# Mutating a minibinder against 4-diphosphocytidyl-2C-methyl-D-erythritol synthase

Target, from Marinoscillum: MTNSKLDKPIVGGLLLAAGASSRLGQSKQLVEFDHQPLLRRTLQTLFHSHLNHTMTVLGARAQEHLAVIAHMATDTCINEAWEKGMGHSLKFGMLRLLEAQPALDGVLIAVCDQPFLTTAHIDGLLDQFAHSRHSIVASEYKGIQGVPAIFPQAHFGELMSIGDEAGARKVIAAHADQVILRHLEKGEVDLDTPEDLKHLRRKD

Starting binder, 78 residues: MEDDGFKEFLEEYFSRMFEKVKNGKFSPDEINRVLKVFIIFLKVGDKEQRDILIEIFKKYFDPAIVKKLLKEYKKRRK

Structure prediction before any mutation:
């Protein structure tokens, strides 16, 4: 068909789920949306996308989280130093992912607390990255440039240099004038309060 | 320029991996993981990151192992 078929990039997913956040009496990874833990929901979303591989980074309460995703198609790693922050978990997961998949053209970094994330959005980011392989392709919501975002191989060293408490947004912000954006409907929504739950139900 | 995060992370990473090594010798799986990390950051790192990586390798591995890793890197670039 077209030369783009021969040039399809290999992109791995890095799901950051190591934190100890607990707002509803449970770890945020286990908070349910539509009768499923957020962690499992997000992995289903990534699994059904055109991602070539997924690495899930666990940390706090890792054994409980492992049990929730035990039957799912993801590699897992446990960051025993999760208390150092999200940036540490990102760097740890990057090494684990690259050990499993050393020939990646890009990495998609995602979190599990965006309940409205869809497979169509992930595939849209992947399609955009296929046409712009040297650019960061990030999600946009409410004026925020953030995750999920695809980082090309040229930025892997920069990701590995972030501080332990930083996140992927720091790298996105450093290149804001060159980042390609794709809108994520309701990407700003987070399940931190009962009001967040009411908001989610109204968008049928 | 932002090397502090990179160096500190890799020193911790190898230190924790080394803690699992009995008798101070690496298993084949541990050597393979070291090779993968080395090759990855020789590809994706800048010159300063590569120099830091080599420095850390010399701290944890004897010169013969470091020499072997550098030969493997040069072989793969051809």
């Amino acid at each position: 068909m077209t030369n783009s078929k021969l040039d399809k990039p290999i992109v791995g997913g890095l799901l950051l789920a190591a934190g100890a956040s607990s707002r509803l009496g449970q770890s945020k990874q286990l908070v349910e949306f539509d009768h499923q833990p957020l962690l499992r929901r997000t992995l289903q979303t990534l699994f059904h996308s055109h991602l070539n591989h997924t690495m899930t980074v666990l940390g706090a309460r890792a054994q409980e989280h492992l049990a929730v995703i035990a039957h799912m198609a993801t590699d897992t790693c446990i960051n025993e130093a999760w208390e150092k922050g999200m940036g540490h978990s990102l760097k740890f997961g990057m090494l684990r992912l690259l050990e499993a998949q050393p020939a990646l053209d890009g990495v998609l970094i995602a979190v599990c607390d965006q309940p409205f994330l869809t497979t169509a959005h992930i595939d849209g980011l992947l399609d955009q990255f296929a046409h712009s392989r040297h650019s960061i392709v990030a999600s946009e919501y409410k004026g925020i440039q953030g995750v999920p975002a695809i980082f090309p191989q040229a930025h892997f060293g920069e990701l590995m240099s972030i501080g332990d408490e930083a996140g992927a947004r720091k790298v996105i912000a450093a290149h804001a004038d060159q980042v390609i954006l794709r809108h994520l409907e309701k990407g700003e929504v987070d399940l931190d309060t009962p009001e967040d739950l009411k908001h989610l139900r109204r968008k049928d | 320029m932002e090397d502090d995060g990179f160096k500190e992370f890799l020193e911790e990473y190898f230190s924790r991996m080394f803690e699992k090594v009995k008798n101070g010798k690496f298993s084949p799986d541990e050597i393979n993981r070291v090779l993968k990390v080395f090759i990855i950051f020789l590809k994706v790192g800048d010159k300063e990151q590569r120099d830091i990586l080599i420095e850390i390798f010399k701290k944890y591995f004897d010169p013969a192992i470091v020499k072997k890793l550098l030969k493997e890197y040069k072989k793969r670039r051809k």

The site was mostly helical, with hydrophobic target residues (F92, L95, L98, F156, M160) among polar ones (H88, K91, R96, E99, Q153). The binder approached it mainly through helices 1 and 2.

All structures and binding changes here are computed predictions, not observations. Each variant mutated the current lead, initially the starting binder, and was compared with it.

## 1. E2S+F6Y+Y13F

For E2S+F6Y+Y13F, predicted binding deteriorated sharply. Binder E2 had grazed target S161, F6 had rested on target M160, and Y13 had hydrogen-bonded to target E99. The variant could not be placed reliably, and no single mutation could be blamed.

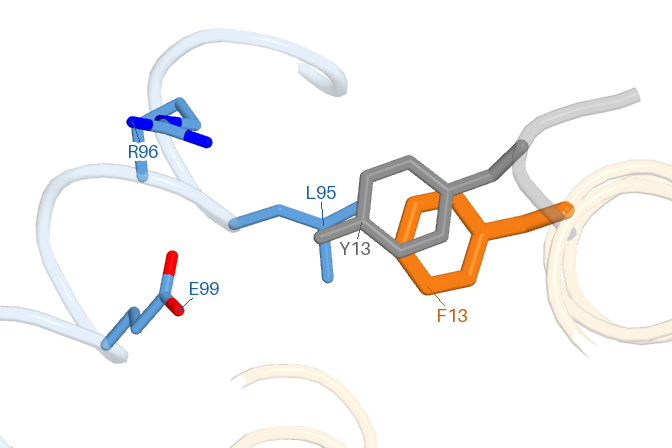
Y13F near target L95, R96 and E99, with the old side chain gray, the new one orange and target residues blue. Only one of the repeated predictions is pictured each time, with dashes for its possible hydrogen bonds; a bond that most other predictions lack is treated as absent in the text.

## 2. F41Y

Variant F41Y showed a loss in computed affinity. Both rings, on helix 2, lay against target L95 and M160, so the added hydroxyl presumably suited these greasy surroundings poorly.

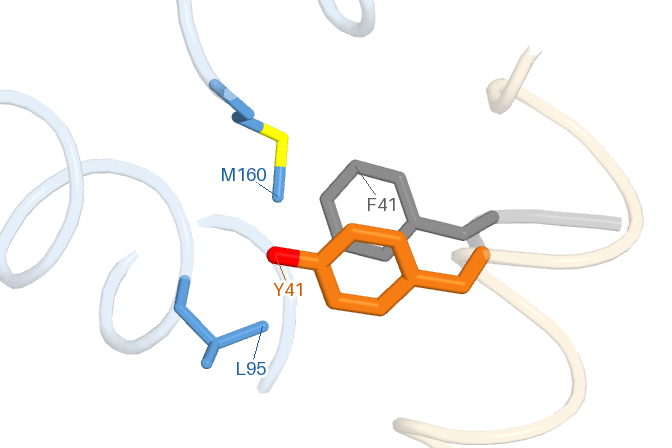
F41Y with target L95 and M160.

## 3. F9W+Y13Q+K36H

The short version for F9W+Y13Q+K36H: much worse predicted binding. No dependable pose emerged. Tryptophan may have crowded target H88, K91 and F92, while glutamine removed the ring against target L95, but neither effect was separated from K36H on helix 2.

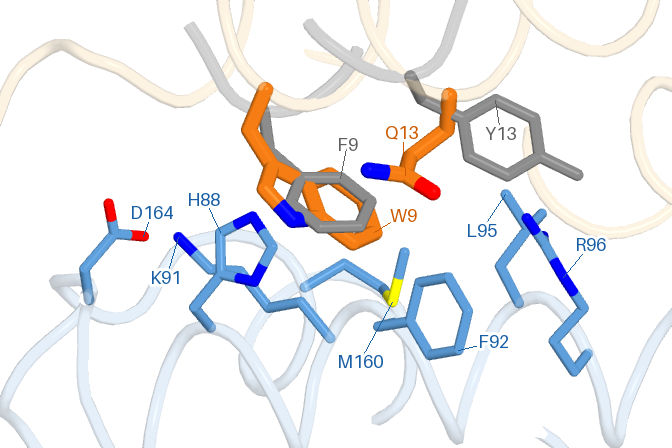
F9W+Y13Q with target H88, K91, F92, L95 and R96.

## 4. G5Y+V37H+I40Y

Modelling placed G5Y+V37H+I40Y far below the current lead. Binder G5 had skimmed the target, while V37 and I40 had met target L95 and L98, respectively. All three grew, so crowding could explain why the binding position became uncertain.

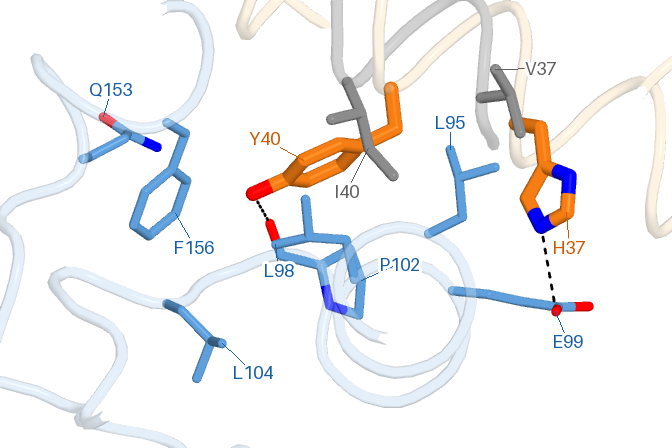
V37H+I40Y with target L95, L98, E99 and P102.

## 5. L10D

Checked in silico, L10D looked like a major downgrade, with no trustworthy pose. The helix 1 leucine had only brushed target L95, but aspartate is costly to bury and forms helices poorly.

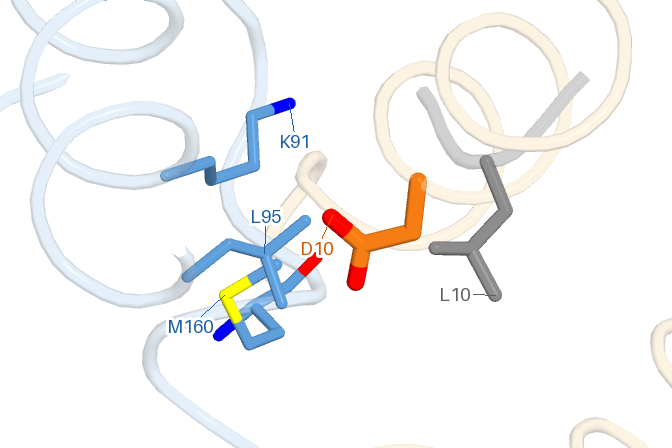
L10D, laid onto the earlier design's pose, with target K91, L95 and M160.

## 6. L10E

L10E was expected to bind far more weakly than the current lead. It too lacked a reliable pose. Glutamate is longer and suits helices better than aspartate, so negative charge near target L95 was probably the shared problem.

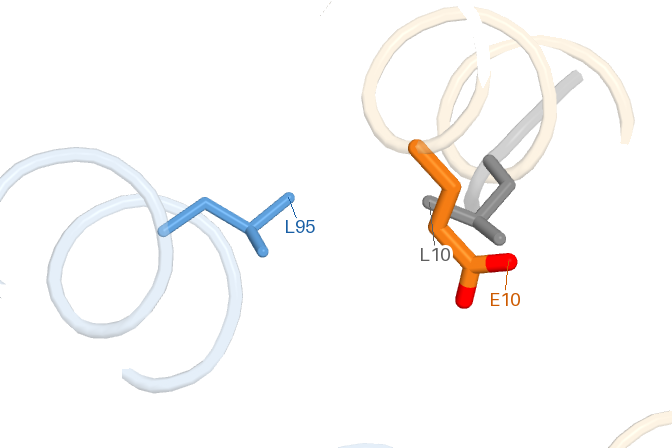
L10E with target L95.

## 7. F9I

For F9I, predicted binding improved greatly, making it the current lead. Isoleucine on helix 1 kept the contacts with target H88, K91, F92 and L95 but gave up M160. Binder D4 gained contacts with target K91 and S161, and binder E12 a salt bridge to target R96. The smaller side chain may have let the helix settle better.

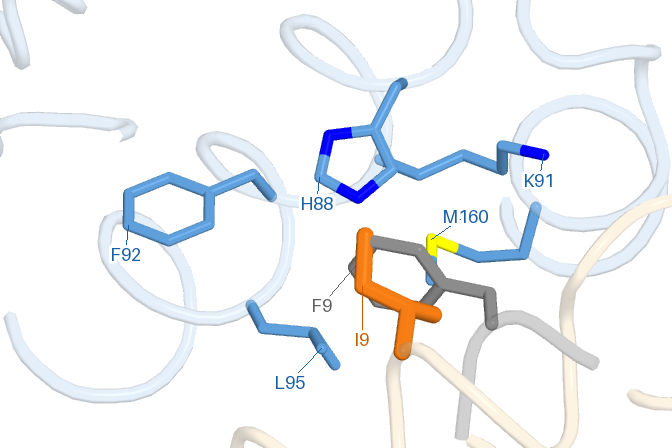
F9I with target H88, K91, F92, L95 and M160.

## 8. F41L

Variant F41L showed essentially no change in computed affinity and was not kept. Phenylalanine now lay against target L98, F156, G157 and M160, whereas leucine only grazed L95, L98 and M160. New contacts, from binder Y13 to target R96 and binder V44 to target F156, perhaps compensated.

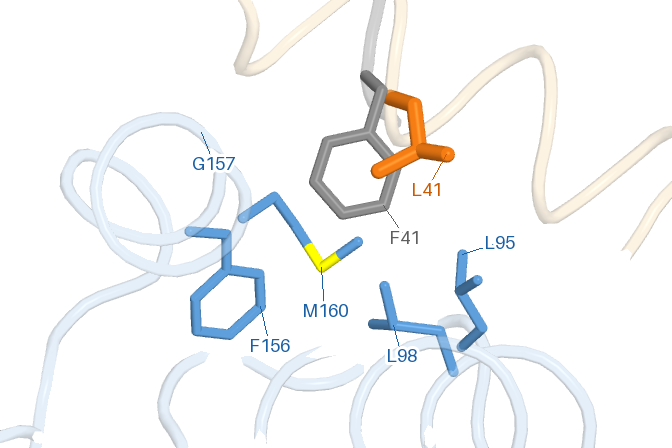
F41L with target L95, L98, F156, G157 and M160.

## 9. L10F+Y13I+F41L

The short version for L10F+Y13I+F41L: predicted binding was much weaker. Binder F10 still met target L95, but I13 lacked tyrosine's hydrogen bond to target E99, and binder E12 lost its salt bridge to target R96. Since F41L alone had been tolerated, suspicion fell on the helix 1 mutations or the combination.

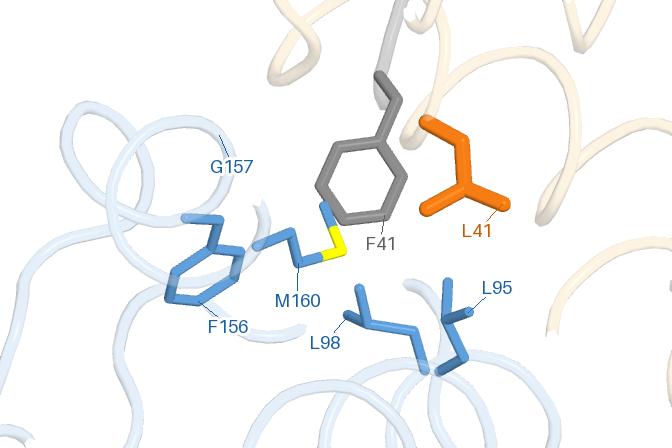
F41L with target L95, L98, F156, G157 and M160.

## 10. E2K+M17R+V44N

Modelling placed E2K+M17R+V44N above the current lead, which it replaced. Binder K2, in a loop, barely reached target S161. On helix 1, R17 formed a salt bridge with target E99 where methionine had made no lasting contact, though it also approached the positive target R96. On helix 2, N44 kept valine's contact with target Q153 and added a hydrogen bond. These polar pairings plausibly helped, but none was tested alone.

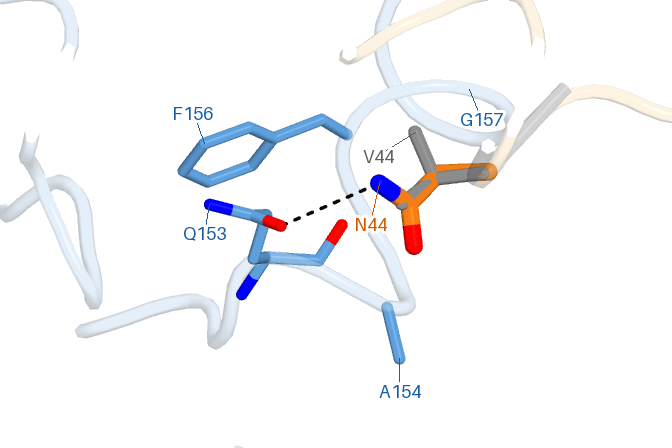
V44N with target Q153, A154, F156 and G157.

## 11. Y13F+R17Y+V37G

Checked in silico, Y13F+R17Y+V37G looked like a steep downgrade. Binder F13 could not hydrogen-bond to target E99, and Y17 replaced the salt bridge there with a hydrogen bond. Glycine, which tends to destabilize helices, gave up valine's contacts with target L98 and E99. Binder N44 also left target Q153. The blame could not be apportioned.

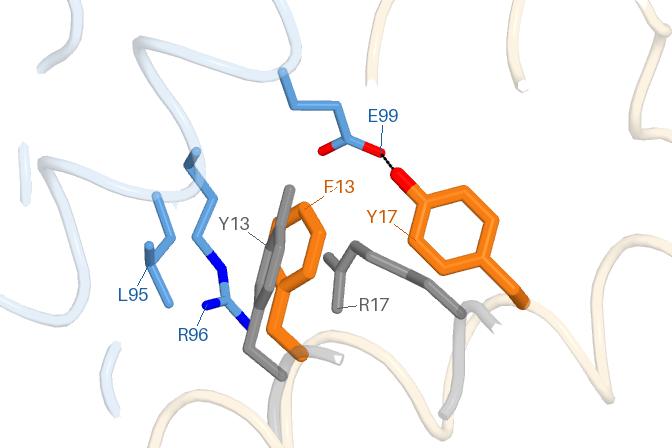
Y13F+R17Y with target L95, R96 and E99.

## 12. G5Q

G5Q was expected to bind about as tightly as the current lead, which stayed. Like glycine, the helix 1 glutamine only skimmed target K91 and D164. It also reached target I162 and G163, apparently too lightly to matter.

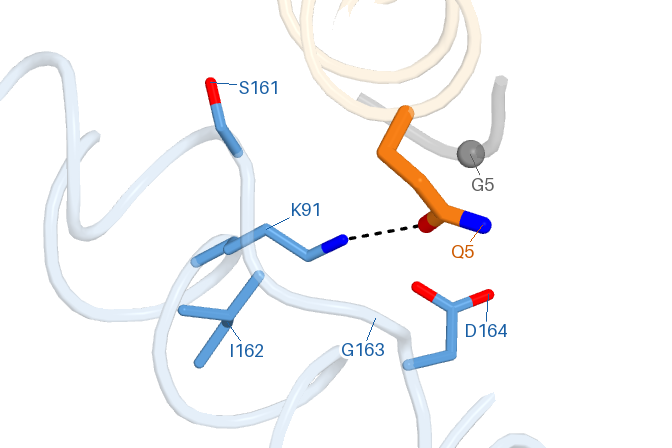
G5Q with target K91, I162, G163 and D164.

## 13. F14L

For F14L, predicted binding deteriorated. Neither side chain, on helix 1, held any contact with the target. Charge pairings shifted elsewhere in both favorable and unfavorable ways, leaving the loss unexplained. Phenylalanine may have supported the binder's own fold.

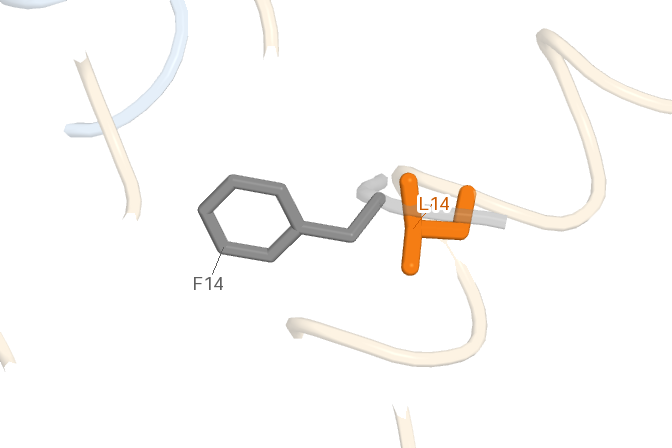
F14L, with no target residue close enough to be drawn.

## 14. V34R

Variant V34R showed a large loss in computed affinity. The helix 2 valine had barely reached target E99, and arginine formed a salt bridge with it, while binder Y13 lost contact with target R96. Perhaps the long, charged side chain disturbed packing between the binder's helices. An added salt bridge was no guarantee of a predicted gain.

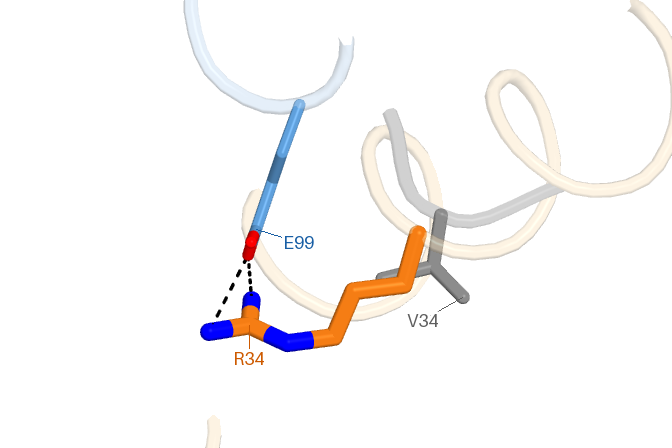
V34R with target E99.

## 15. Y13M

The short version for Y13M: far worse modelled binding. Methionine still touched target L95 but lost tyrosine's contact with target R96 and hydrogen bond to target E99. A flexible chain seemed a poor substitute for the broad ring.

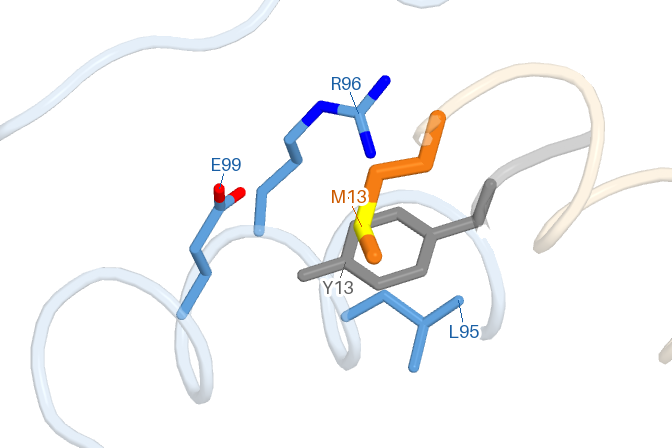
Y13M with target L95, R96 and E99.

## 16. I40Y

Modelling placed I40Y far below the current lead. Tyrosine on helix 2 kept isoleucine's contacts with target L98, P102 and Q153, reached F156, and hydrogen-bonded to Q153 and the L104 backbone. These gains did not explain the result, though fitting the bulky ring may have caused strain.

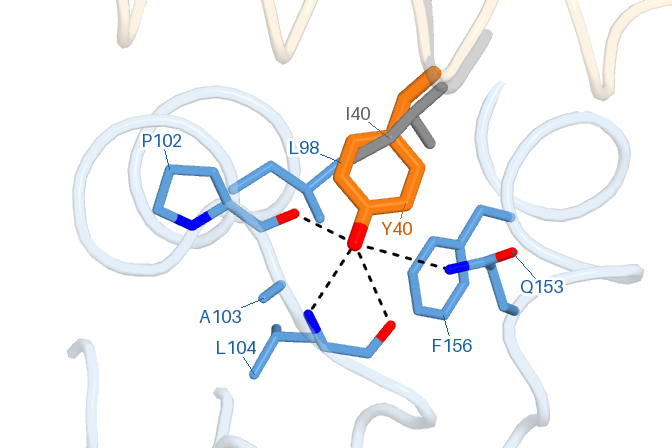
I40Y with target L98, P102, L104, Q153 and F156.

## 17. M1N+Y13F+S27T

Checked in silico, M1N+Y13F+S27T looked like a wash and was not kept. In the binder's loops, N1 lost methionine's contacts with target E158 and K170, and T27, like serine, stayed off the target. Binder F13 lay against target L95 and E99 without the hydrogen bond. Unless the other mutations compensated, the ring mattered more than its hydroxyl.

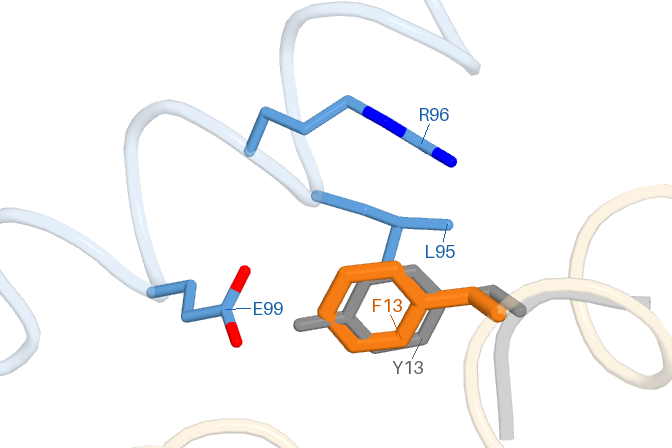
Y13F with target L95, R96 and E99.

## 18. K36R

K36R was expected to bind about as tightly as the current lead, which remained in place. Both long, positive side chains reached from helix 2 to target P102, so little changed chemically.

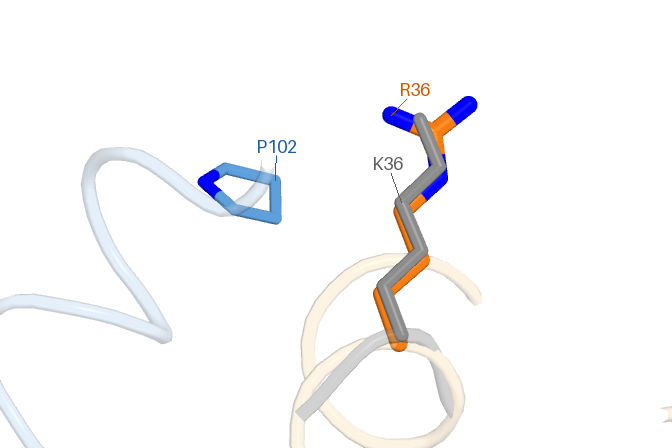
K36R with target P102.

## The final design

The best design was variant 10, which carried E2K+F9I+M17R+V44N. It was predicted to bind far better than the start, through a confidently modelled interface.

Final sequence: MKDDGFKEILEEYFSRRFEKVKNGKFSPDEINRVLKVFIIFLKNGDKEQRDILIEIFKKYFDPAIVKKLLKEYKKRRK

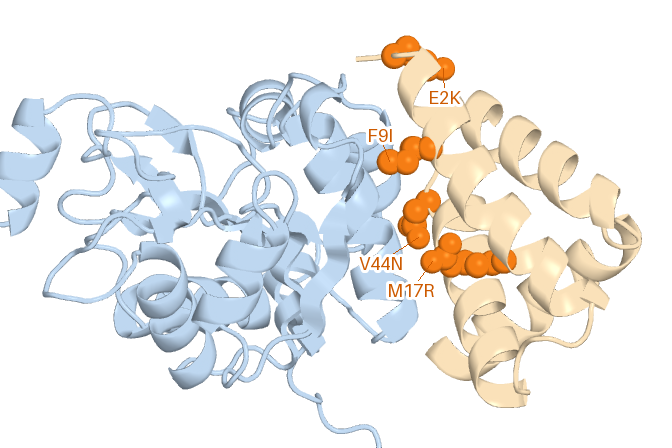
The final complex, with the target pale blue, the binder pale orange and side chains that differ from the start as orange spheres.

## What this target wants

The predictions favored a hydrophobic center of well-fitted side chains. At binder position 9, isoleucine suited target H88, K91 and F92 much better than phenylalanine. Target L95 was best met by leucine at binder position 10 and an aromatic ring at 13. Binder V37 and I40 covered target L98, while F41 spanned target L95, L98, F156 and M160, with leucine a tolerable substitute.

Around that center, the favored design had polar partners: binder R17 for target E99, N44 for target Q153, and the unvaried Q49 for target G157 and S161. Support for R17 and N44 came only jointly with K2. Binder positions 5 and 36 accepted glutamine and arginine, respectively.

The predictions argued against acidic residues at binder position 10, methionine at 13, arginine at 34, tyrosine at 40 or 41, and leucine in place of F14, even where the mutation added contacts or lay away from the target.